A protein surface built mainly from β-strands poses an awkward chemical problem: nonpolar side chains lie beside charged ones and exposed backbone, so a partner must cover the former while replacing the water it strips from the rest. The target here, a Big-1 domain-containing protein from unclassified Candidatus Bathyarchaeota, presents such a surface to an 87-residue minibinder.

The target sequence is: MTRDPRTIAPGEKSTFTIQMDDSGRPLQDVEISFEVQPKEAGSMESDKVKTDAKGCATGIFVASKSIDKDVDALVKAKWKMGGQDKDCTMIVEVRPGLSKTK

The starting binder is: MLLELFFFRDKDGNIIVAVEYGDYSLATITIDKDGNVSVSYDENPKVRDYVKRVKEAKDEIIEFVKRLIAEGFEPTENGRKKEYVIQ

Predicted starting complex, target first:
Amino acid sequence: MTRDPRTIAPGEKSTFTIQMDDSGRPLQDVEISFEVQPKEAGSMESDKVKTDAKGCATGIFVASKSIDKDVDALVKAKWKMGGQDKDCTMIVEVRPGLSKTK
Amino acid sequence: MLLELFFFRDKDGNIIVAVEYGDYSLATITIDKDGNVSVSYDENPKVRDYVKRVKEAKDEIIEFVKRLIAEGFEPTENGRKKEYVIQ
């Protein structure tokens, strides 16, 4: 999983991208569920997405506007493959100091 | 190879360690409240060689994590970072 940007202000967004393949073959229509911790840091615009014909899925994390201290939001993506539960995690940095005009 | 380890404690008391290398996720370490350790690895083909190195150093990384916690490093719900270098 990748994330861009790594650091956002409260109310801003970061895009999380998941690429899935099986021995070079893209895995289409894999349903991915997202969870975020802490819940106060923000939410995903959609908590479920599916991979496209290229095996790619994207989730958009939106930081809460009410964050008043530095927090790392842990984004967990979950899916099933061959009857097995799979997951991966990645953080996005939420920094209230970035809300200031620079 | 410089890893960033992000430590969280979830609502069930588990410790979650997100293992990152630059803009890539490589692994997730979970330690439950009973001390059982599980590791999941990122399956993105672009990071396969990096993940292989994390797998080879798995026991050392887990021991580092456990030592930090035993010495009083307290994971929080908002995350805390440590760095780890694979030699």
């Amino acid at each position: 999983m990748t994330r861009d940007p790594r650091t956002i202000a409260p109310g801003e967004k970061s895009t999380f991208t998941i690429q899935m393949d099986d021995s070079g073959r893209p895995l289409q229509d894999v349903e991915i569920s997202f969870e975020v911790q802490p819940k106060e840091a923000g939410s995903m615009e959609s908590d479920k997405v599916k991979t496209d014909a290229k095996g790619c899925a994207t989730g958009i994390f939106v930081a809460s506007k009410s964050i008043d201290k530095d927090v790392d939001a842990l984004v967990k993506a979950k899916w099933k493959m061959g009857g097995q539960d799979k997951d991966c995690t990645m953080i996005v940095e939420v920094r209230p100091g970035l809300s200031k005009t620079k | 190879m410089l890893l960033e380890l992000f430590f969280f404690r979830d609502k069930d008391g588990n410790i979650i360690v997100a293992v990152e290398y630059g803009d890539y996720s490589l692994a997730t370490i979970t330690i439950d409240k009973d001390g059982n350790v599980s590791v999941s690895y990122d399956e993105n083909p672009k990071v396969r060689d990096y993940v292989k190195r994390v797998k080879e150093a798995k026991d050392e990384i887990i021991e580092f994590v456990k030592r930090l916690i035993a010495e009083g490093f307290e994971p929080t719900e908002n995350g805390r970072k440590k760095e780890y270098v694979i030699q």

Structures and outcomes alike are computed rather than measured, each effect reflecting how a predicted interface is rated.

At the outset, binder residues F6, F8 and I16 together cover target L74 and I91. Binder E20 and D23 form salt bridges with target R3, and binder E4 forms one with target R6. Each mutant is made from, and compared with, the best design so far, called the baseline.

The A18P/N44S mutant is predicted to bind the target better and becomes the baseline. In the binder's third strand, proline keeps alanine's contact with target T89 and also reaches L74. The loop edit removes a glancing contact with target Q19, and binder T28 loses its hydrogen bond to the T89 backbone. Wider nonpolar coverage may explain the gain, although neither edit is tested alone.

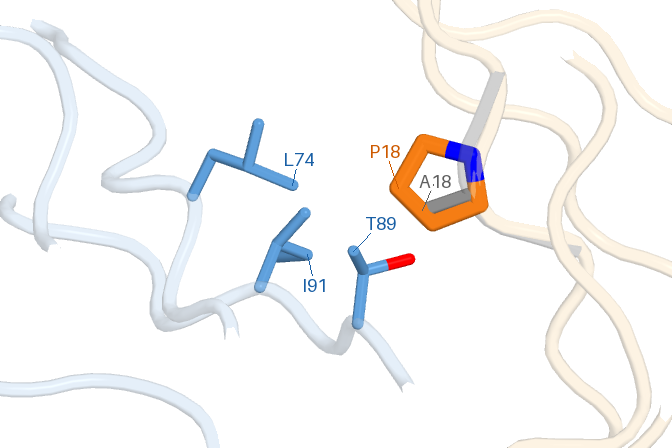
A18P beside target L74, T89 and I91, with the old side chain gray, the new one orange and target residues blue. Each close-up shows one of several predicted models, with close polar atoms joined by dashes; only those that persist from model to model count as bonds in the text.

In the F8L/E77L mutant, the predicted hold on the target is essentially unchanged, so the baseline stays. In strand 2, leucine retains target I91 but gives up the ring's contacts with D72 and L74. Binder loop residue 77 loses its backbone hydrogen bond to target Q37 but no longer sets an acid near E40. That relief, and new interactions such as a salt bridge from binder R48 to target D21, may offset the losses.

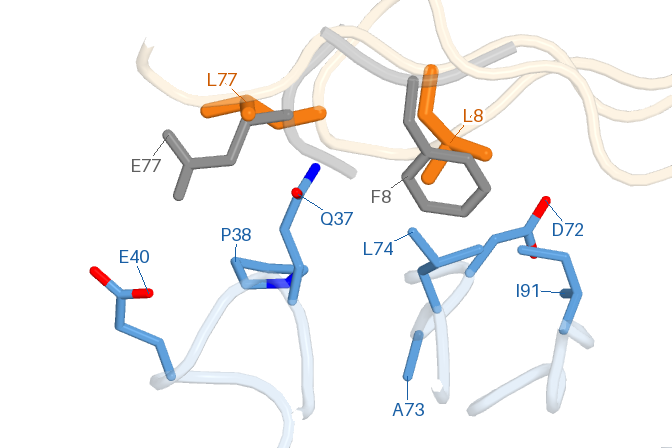
F8L and E77L with target Q37, P38, E40, D72, L74 and I91.

The F8R/E20K mutant appears, as modelled, to bind far less strongly than the baseline. Binder F8 ordinarily lies against target D72, L74 and I91, while E20, in strand 3, pairs with target R3, rests on M90 and hydrogen-bonds to the I91 backbone. The mutant cannot be placed reliably, so its contacts are unknown. Positive charges facing a nonpolar patch and an arginine are both plausible liabilities.

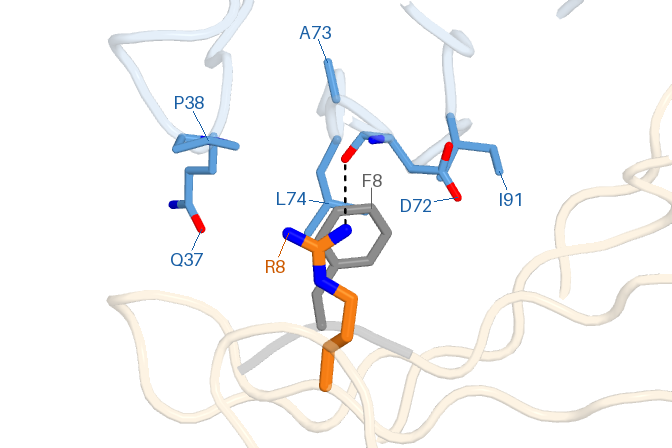
F8R with target Q37, P38, D72, A73, L74 and I91.

The binder bearing E4V/D42E falls far below the baseline in the prediction. Valine in strand 1 cannot replace the salt bridge to target R6, whereas the longer acid at loop position 42 keeps the hydrogen bond to the target's M1 backbone. Binder P18 also leaves target T89. The missing charge pair is the likelier cause, though the edits are not separated.

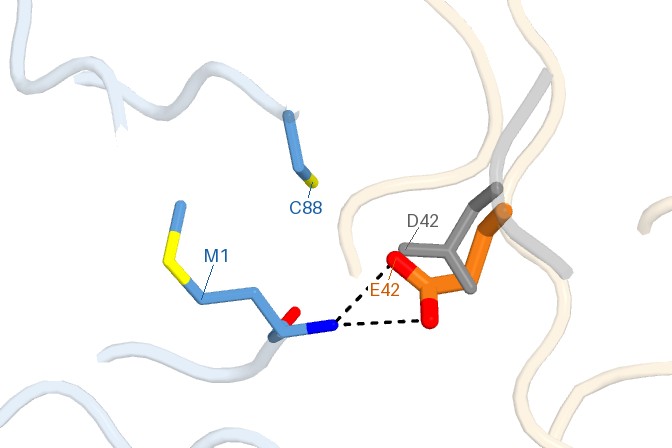
D42E beside target M1 and C88.

The E20D/S25V mutant is dropped, with much worse predicted binding. Aspartate pairs with target R3 and R6 but, being one methylene shorter, misses M90 and the I91 backbone. In strand 4, valine contacts target T89 and M90 while forfeiting serine's hydrogen bonds to the M1 and T89 backbones. Binder P18 and D23 lose contacts too, suggesting that charge pairing cannot substitute for a close fit.

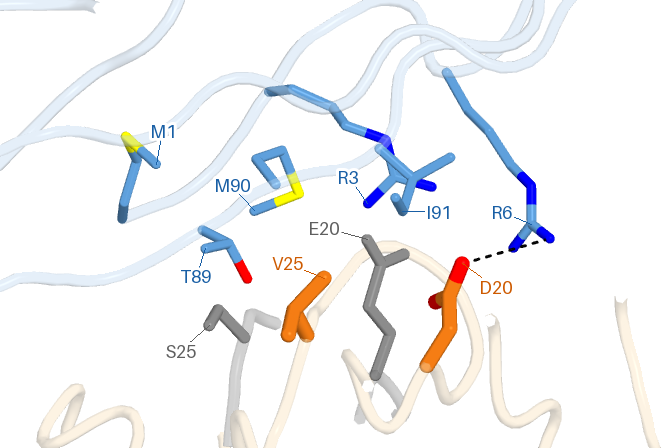
S25V and E20D with target M1, R3, R6, T89, M90 and I91.

In the P18N/N78L mutant, the computed hold is far weaker. Asparagine preserves proline's contacts with target L74 and T89 and adds a hydrogen bond to T89, while loop residue 78 keeps its contacts with target V71 and D72. Neighbouring binder E77 disengages from target Q37 and P38, but the contacts do not readily explain so large a decline.

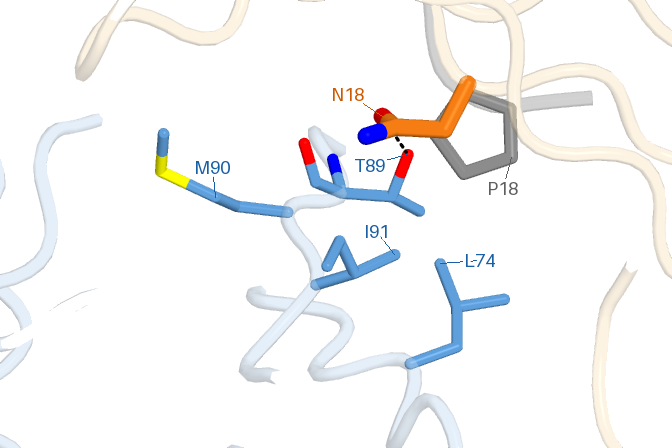
P18N beside target L74, T89, M90 and I91.

The F6M/N78H mutant seems from the prediction to bind less strongly than the baseline. Methionine in strand 1 still meets target I91, as phenylalanine does. Histidine, however, only grazes target D72, losing both the backbone hydrogen bond to it and the packing against V71. This looser loop may outweigh the salt bridge gained between binder R48 and target D21, although removing the aromatic ring could also matter.

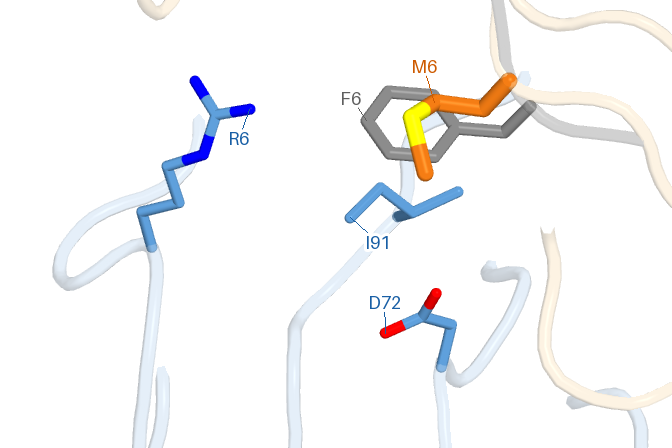
F6M with target R6, D72 and I91.

The binder carrying E20D/E77L is predicted to underperform the baseline by a wide margin. Aspartate again keeps target R3 while losing M90 and the I91 backbone, and leucine retains the backbone hydrogen bond to target Q37. Binder D23, S25 and N78 each lose a polar link. Since E77L is tolerated alongside F8L, suspicion falls on the shortened acid.

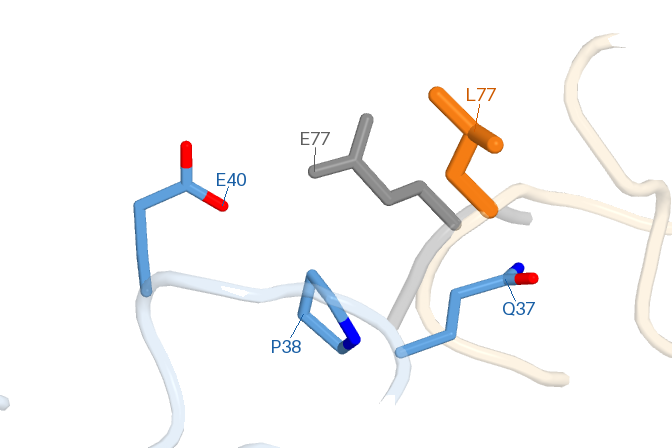
E77L beside target Q37, P38 and E40.

The D23W/D42Y mutant is expected to bind far worse and is set aside. Tryptophan at loop position 23 exchanges the salt bridge with target R3 for scattered, marginal contacts. Tyrosine keeps the hydrogen bond to target M1, adds one to the Q19 backbone and lies against M1, I18 and C88. These additions apparently cannot repay the lost charge pair and the broken backbone link between binder N78 and target D72.

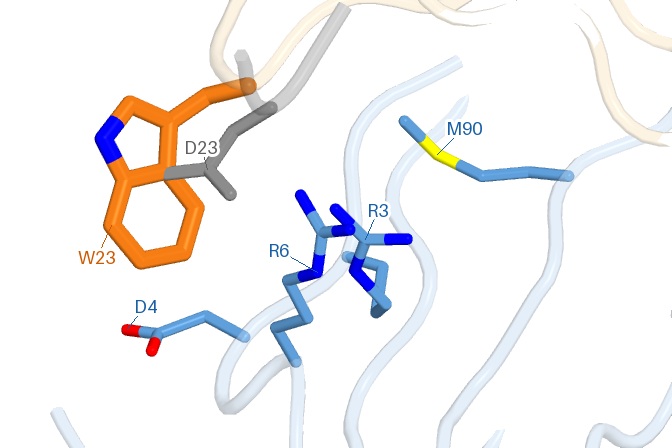
D23W with target R3, D4, R6 and M90.

In the F8L/E20K mutant, the modelled grip is much weaker. Lysine still lies along target M90, but the R3 salt bridge and I91 hydrogen bond disappear, and leucine keeps only target L74. Given the earlier tolerance of F8L, charge reversal is the probable cause: lysine supplies a comparable carbon chain, but cannot accept a hydrogen bond or attract arginine.

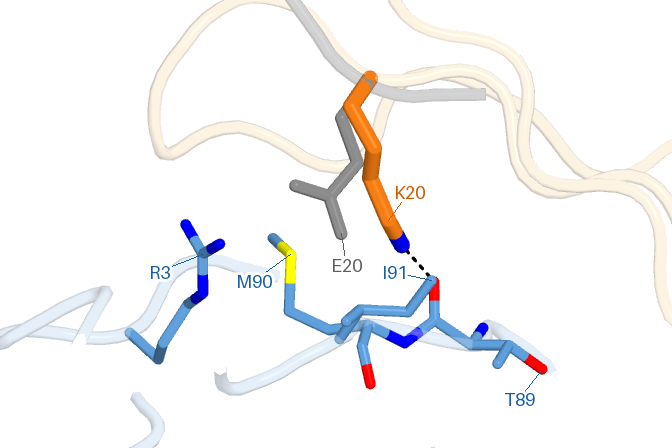
E20K beside target R3, T89, M90 and I91.

The Y24R/N78P mutant has better predicted binding, and both edits pass into the baseline. Arginine in strand 4 only brushes target M1, T2 and M90, where tyrosine rests against T2. Proline keeps target V71 and adds D70, though the backbone bond to D72 goes. Elsewhere, binder F8 gains target A73, and binder D23 and T28 bond to the backbones of target R3 and T89, respectively. A stiffer loop may help seat the binder, but the credit cannot be assigned to one edit.

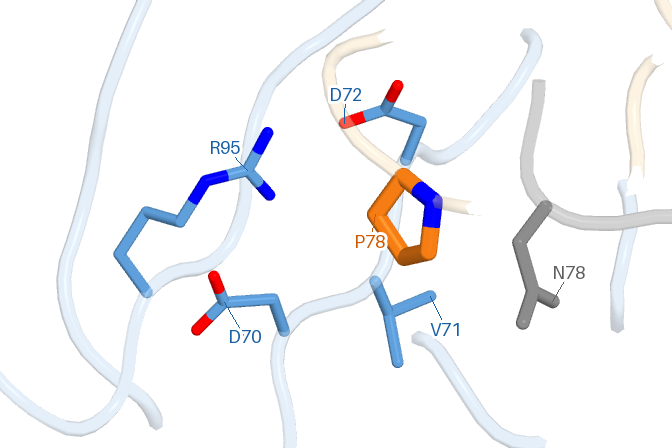
N78P with target D70, V71, D72 and R95, the old binder laid onto the new pose.

The binder bearing D23L/P45R underperforms this new baseline in the prediction. Leucine preserves the backbone hydrogen bond to target R3 and touches D4, but cannot form the salt bridge. At loop position 45, arginine trades packing against target Q19 and D21 for a backbone hydrogen bond to D21 and contact with G24. As with D23W, losing the acid may be costly.

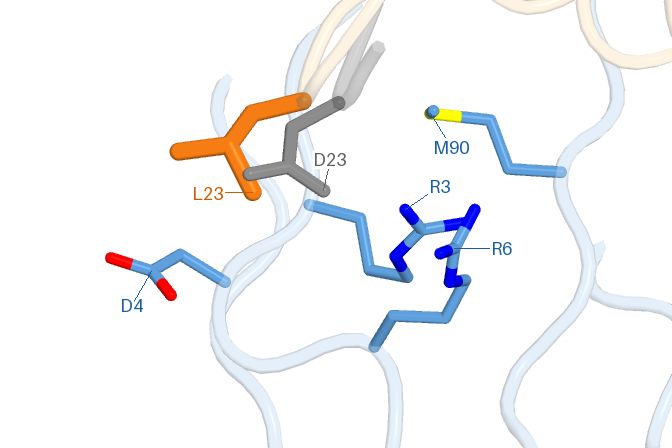
D23L beside target R3, D4, R6 and M90.

The F6S/F8D mutant is discarded, its computed binding being far worse. Serine scarcely reaches target I91, and aspartate keeps only L74 of the phenylalanine's contacts with target D72, A73, L74 and I91. Removing both rings probably uncovers the nonpolar patch while placing a carboxylate where it is poorly solvated. A new salt bridge between binder K81 and target E93 does not rescue the design.

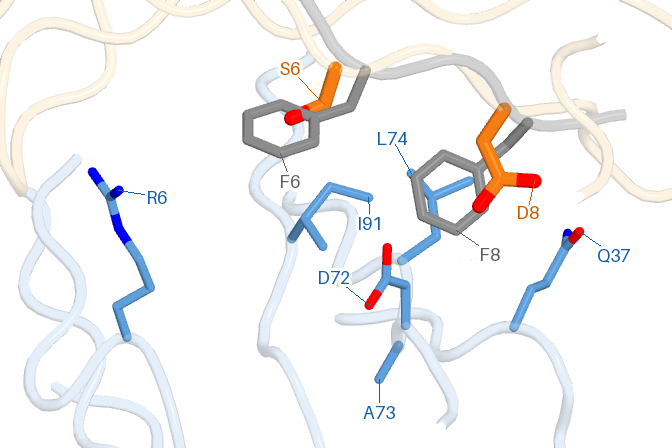
F8D and F6S with target R6, Q37, D72, A73, L74 and I91.

In the F8Q/E20K mutant, the predicted hold is far weaker. No dependable arrangement of the complex emerges, so the new contacts cannot be described. The edits replace the ring covering target L74 and I91 and the acid paired with target R3. The resemblance to F8R/E20K suggests that even a neutral polar residue at binder position 8 combines badly with this charge reversal.

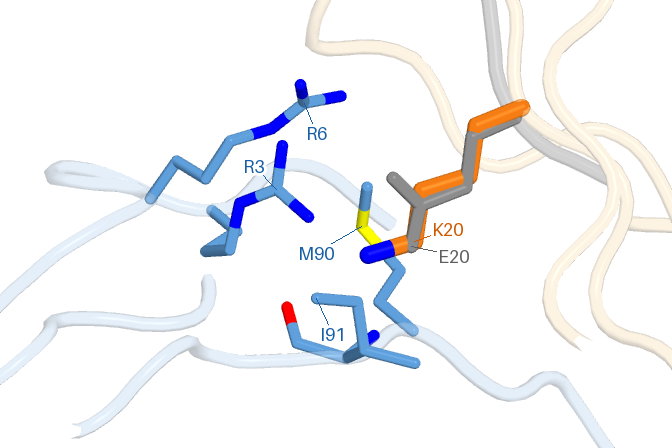
E20K with target R3, R6, M90 and I91, the mutant laid onto the earlier design's pose.

The E20L/D42N mutant appears, as computed, to bind less strongly than the baseline. Leucine maintains contact with target M90 but offers nothing to the R3 charge or the I91 backbone, and asparagine loses aspartate's hydrogen bond to target M1. Nonpolar contact alone thus seems insufficient at binder position 20, although either edit could contribute to the decline.

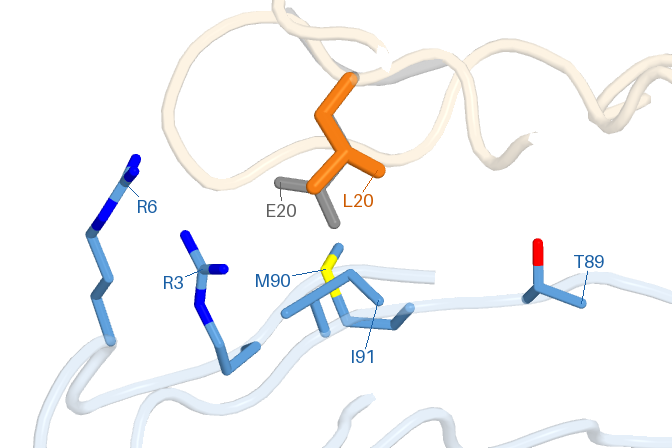
E20L beside target R3, R6, T89, M90 and I91.

The binder carrying F6Y/R24H is predicted to outperform the baseline and replaces it. Tyrosine keeps the ring against target I91, adds contact with E93 and forms hydrogen bonds to target R6 and E93. Histidine, like arginine, only skims target M1, T2 and M90. Binder F8 meanwhile shifts from target D72 and A73 toward Q37 and P38. The added hydroxyl, suited to the charged rim of a nonpolar patch, is a plausible explanation, but it is not tested alone.

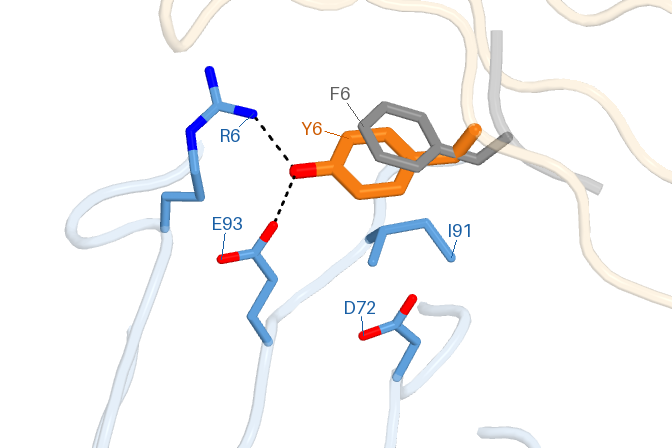
F6Y with target R6, D72, I91 and E93.

This mutant is the best design overall. It differs from the start by F6Y/A18P/Y24H/N44S/N78P, is predicted to bind far better, and has a confidently modelled interface.

Its sequence is: MLLELYFFRDKDGNIIVPVEYGDHSLATITIDKDGNVSVSYDESPKVRDYVKRVKEAKDEIIEFVKRLIAEGFEPTEPGRKKEYVIQ

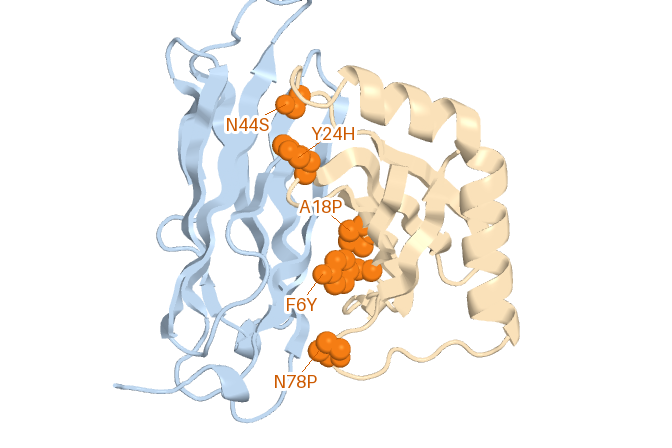
The whole final complex, with the target pale blue, the binder pale orange and side chains that differ from the start as orange spheres.

The predictions favor a binder that covers target L74 and I91 with nonpolar surface and answers the surrounding charges. Binder Y6, F8 and I16 supply that cover, with tyrosine also reaching target R6 and E93. Leucine can be tolerated at position 8, but every mutant with a polar or charged residue there fares much worse. Prolines at binder positions 18 and 78, against target T89 and D70/V71 respectively, both belong to improved designs, while position 24 ends with little direct contact.

The most consistent preference is for glutamate at binder position 20, which combines the charge to pair with target R3 and R6 with the length to reach M90 and the I91 backbone. The favored designs also keep binder E4 and D23 opposite the target arginines, and binder S25 and D42 bonded to the target's M1 backbone. Because edits always come in pairs, these assignments remain inferences. Within that limit, the predictions argue against shortening, neutralizing or reversing the acid at position 20, trading the other arginine-facing acids for hydrophobic residues, or stripping both aromatic rings from the nonpolar patch.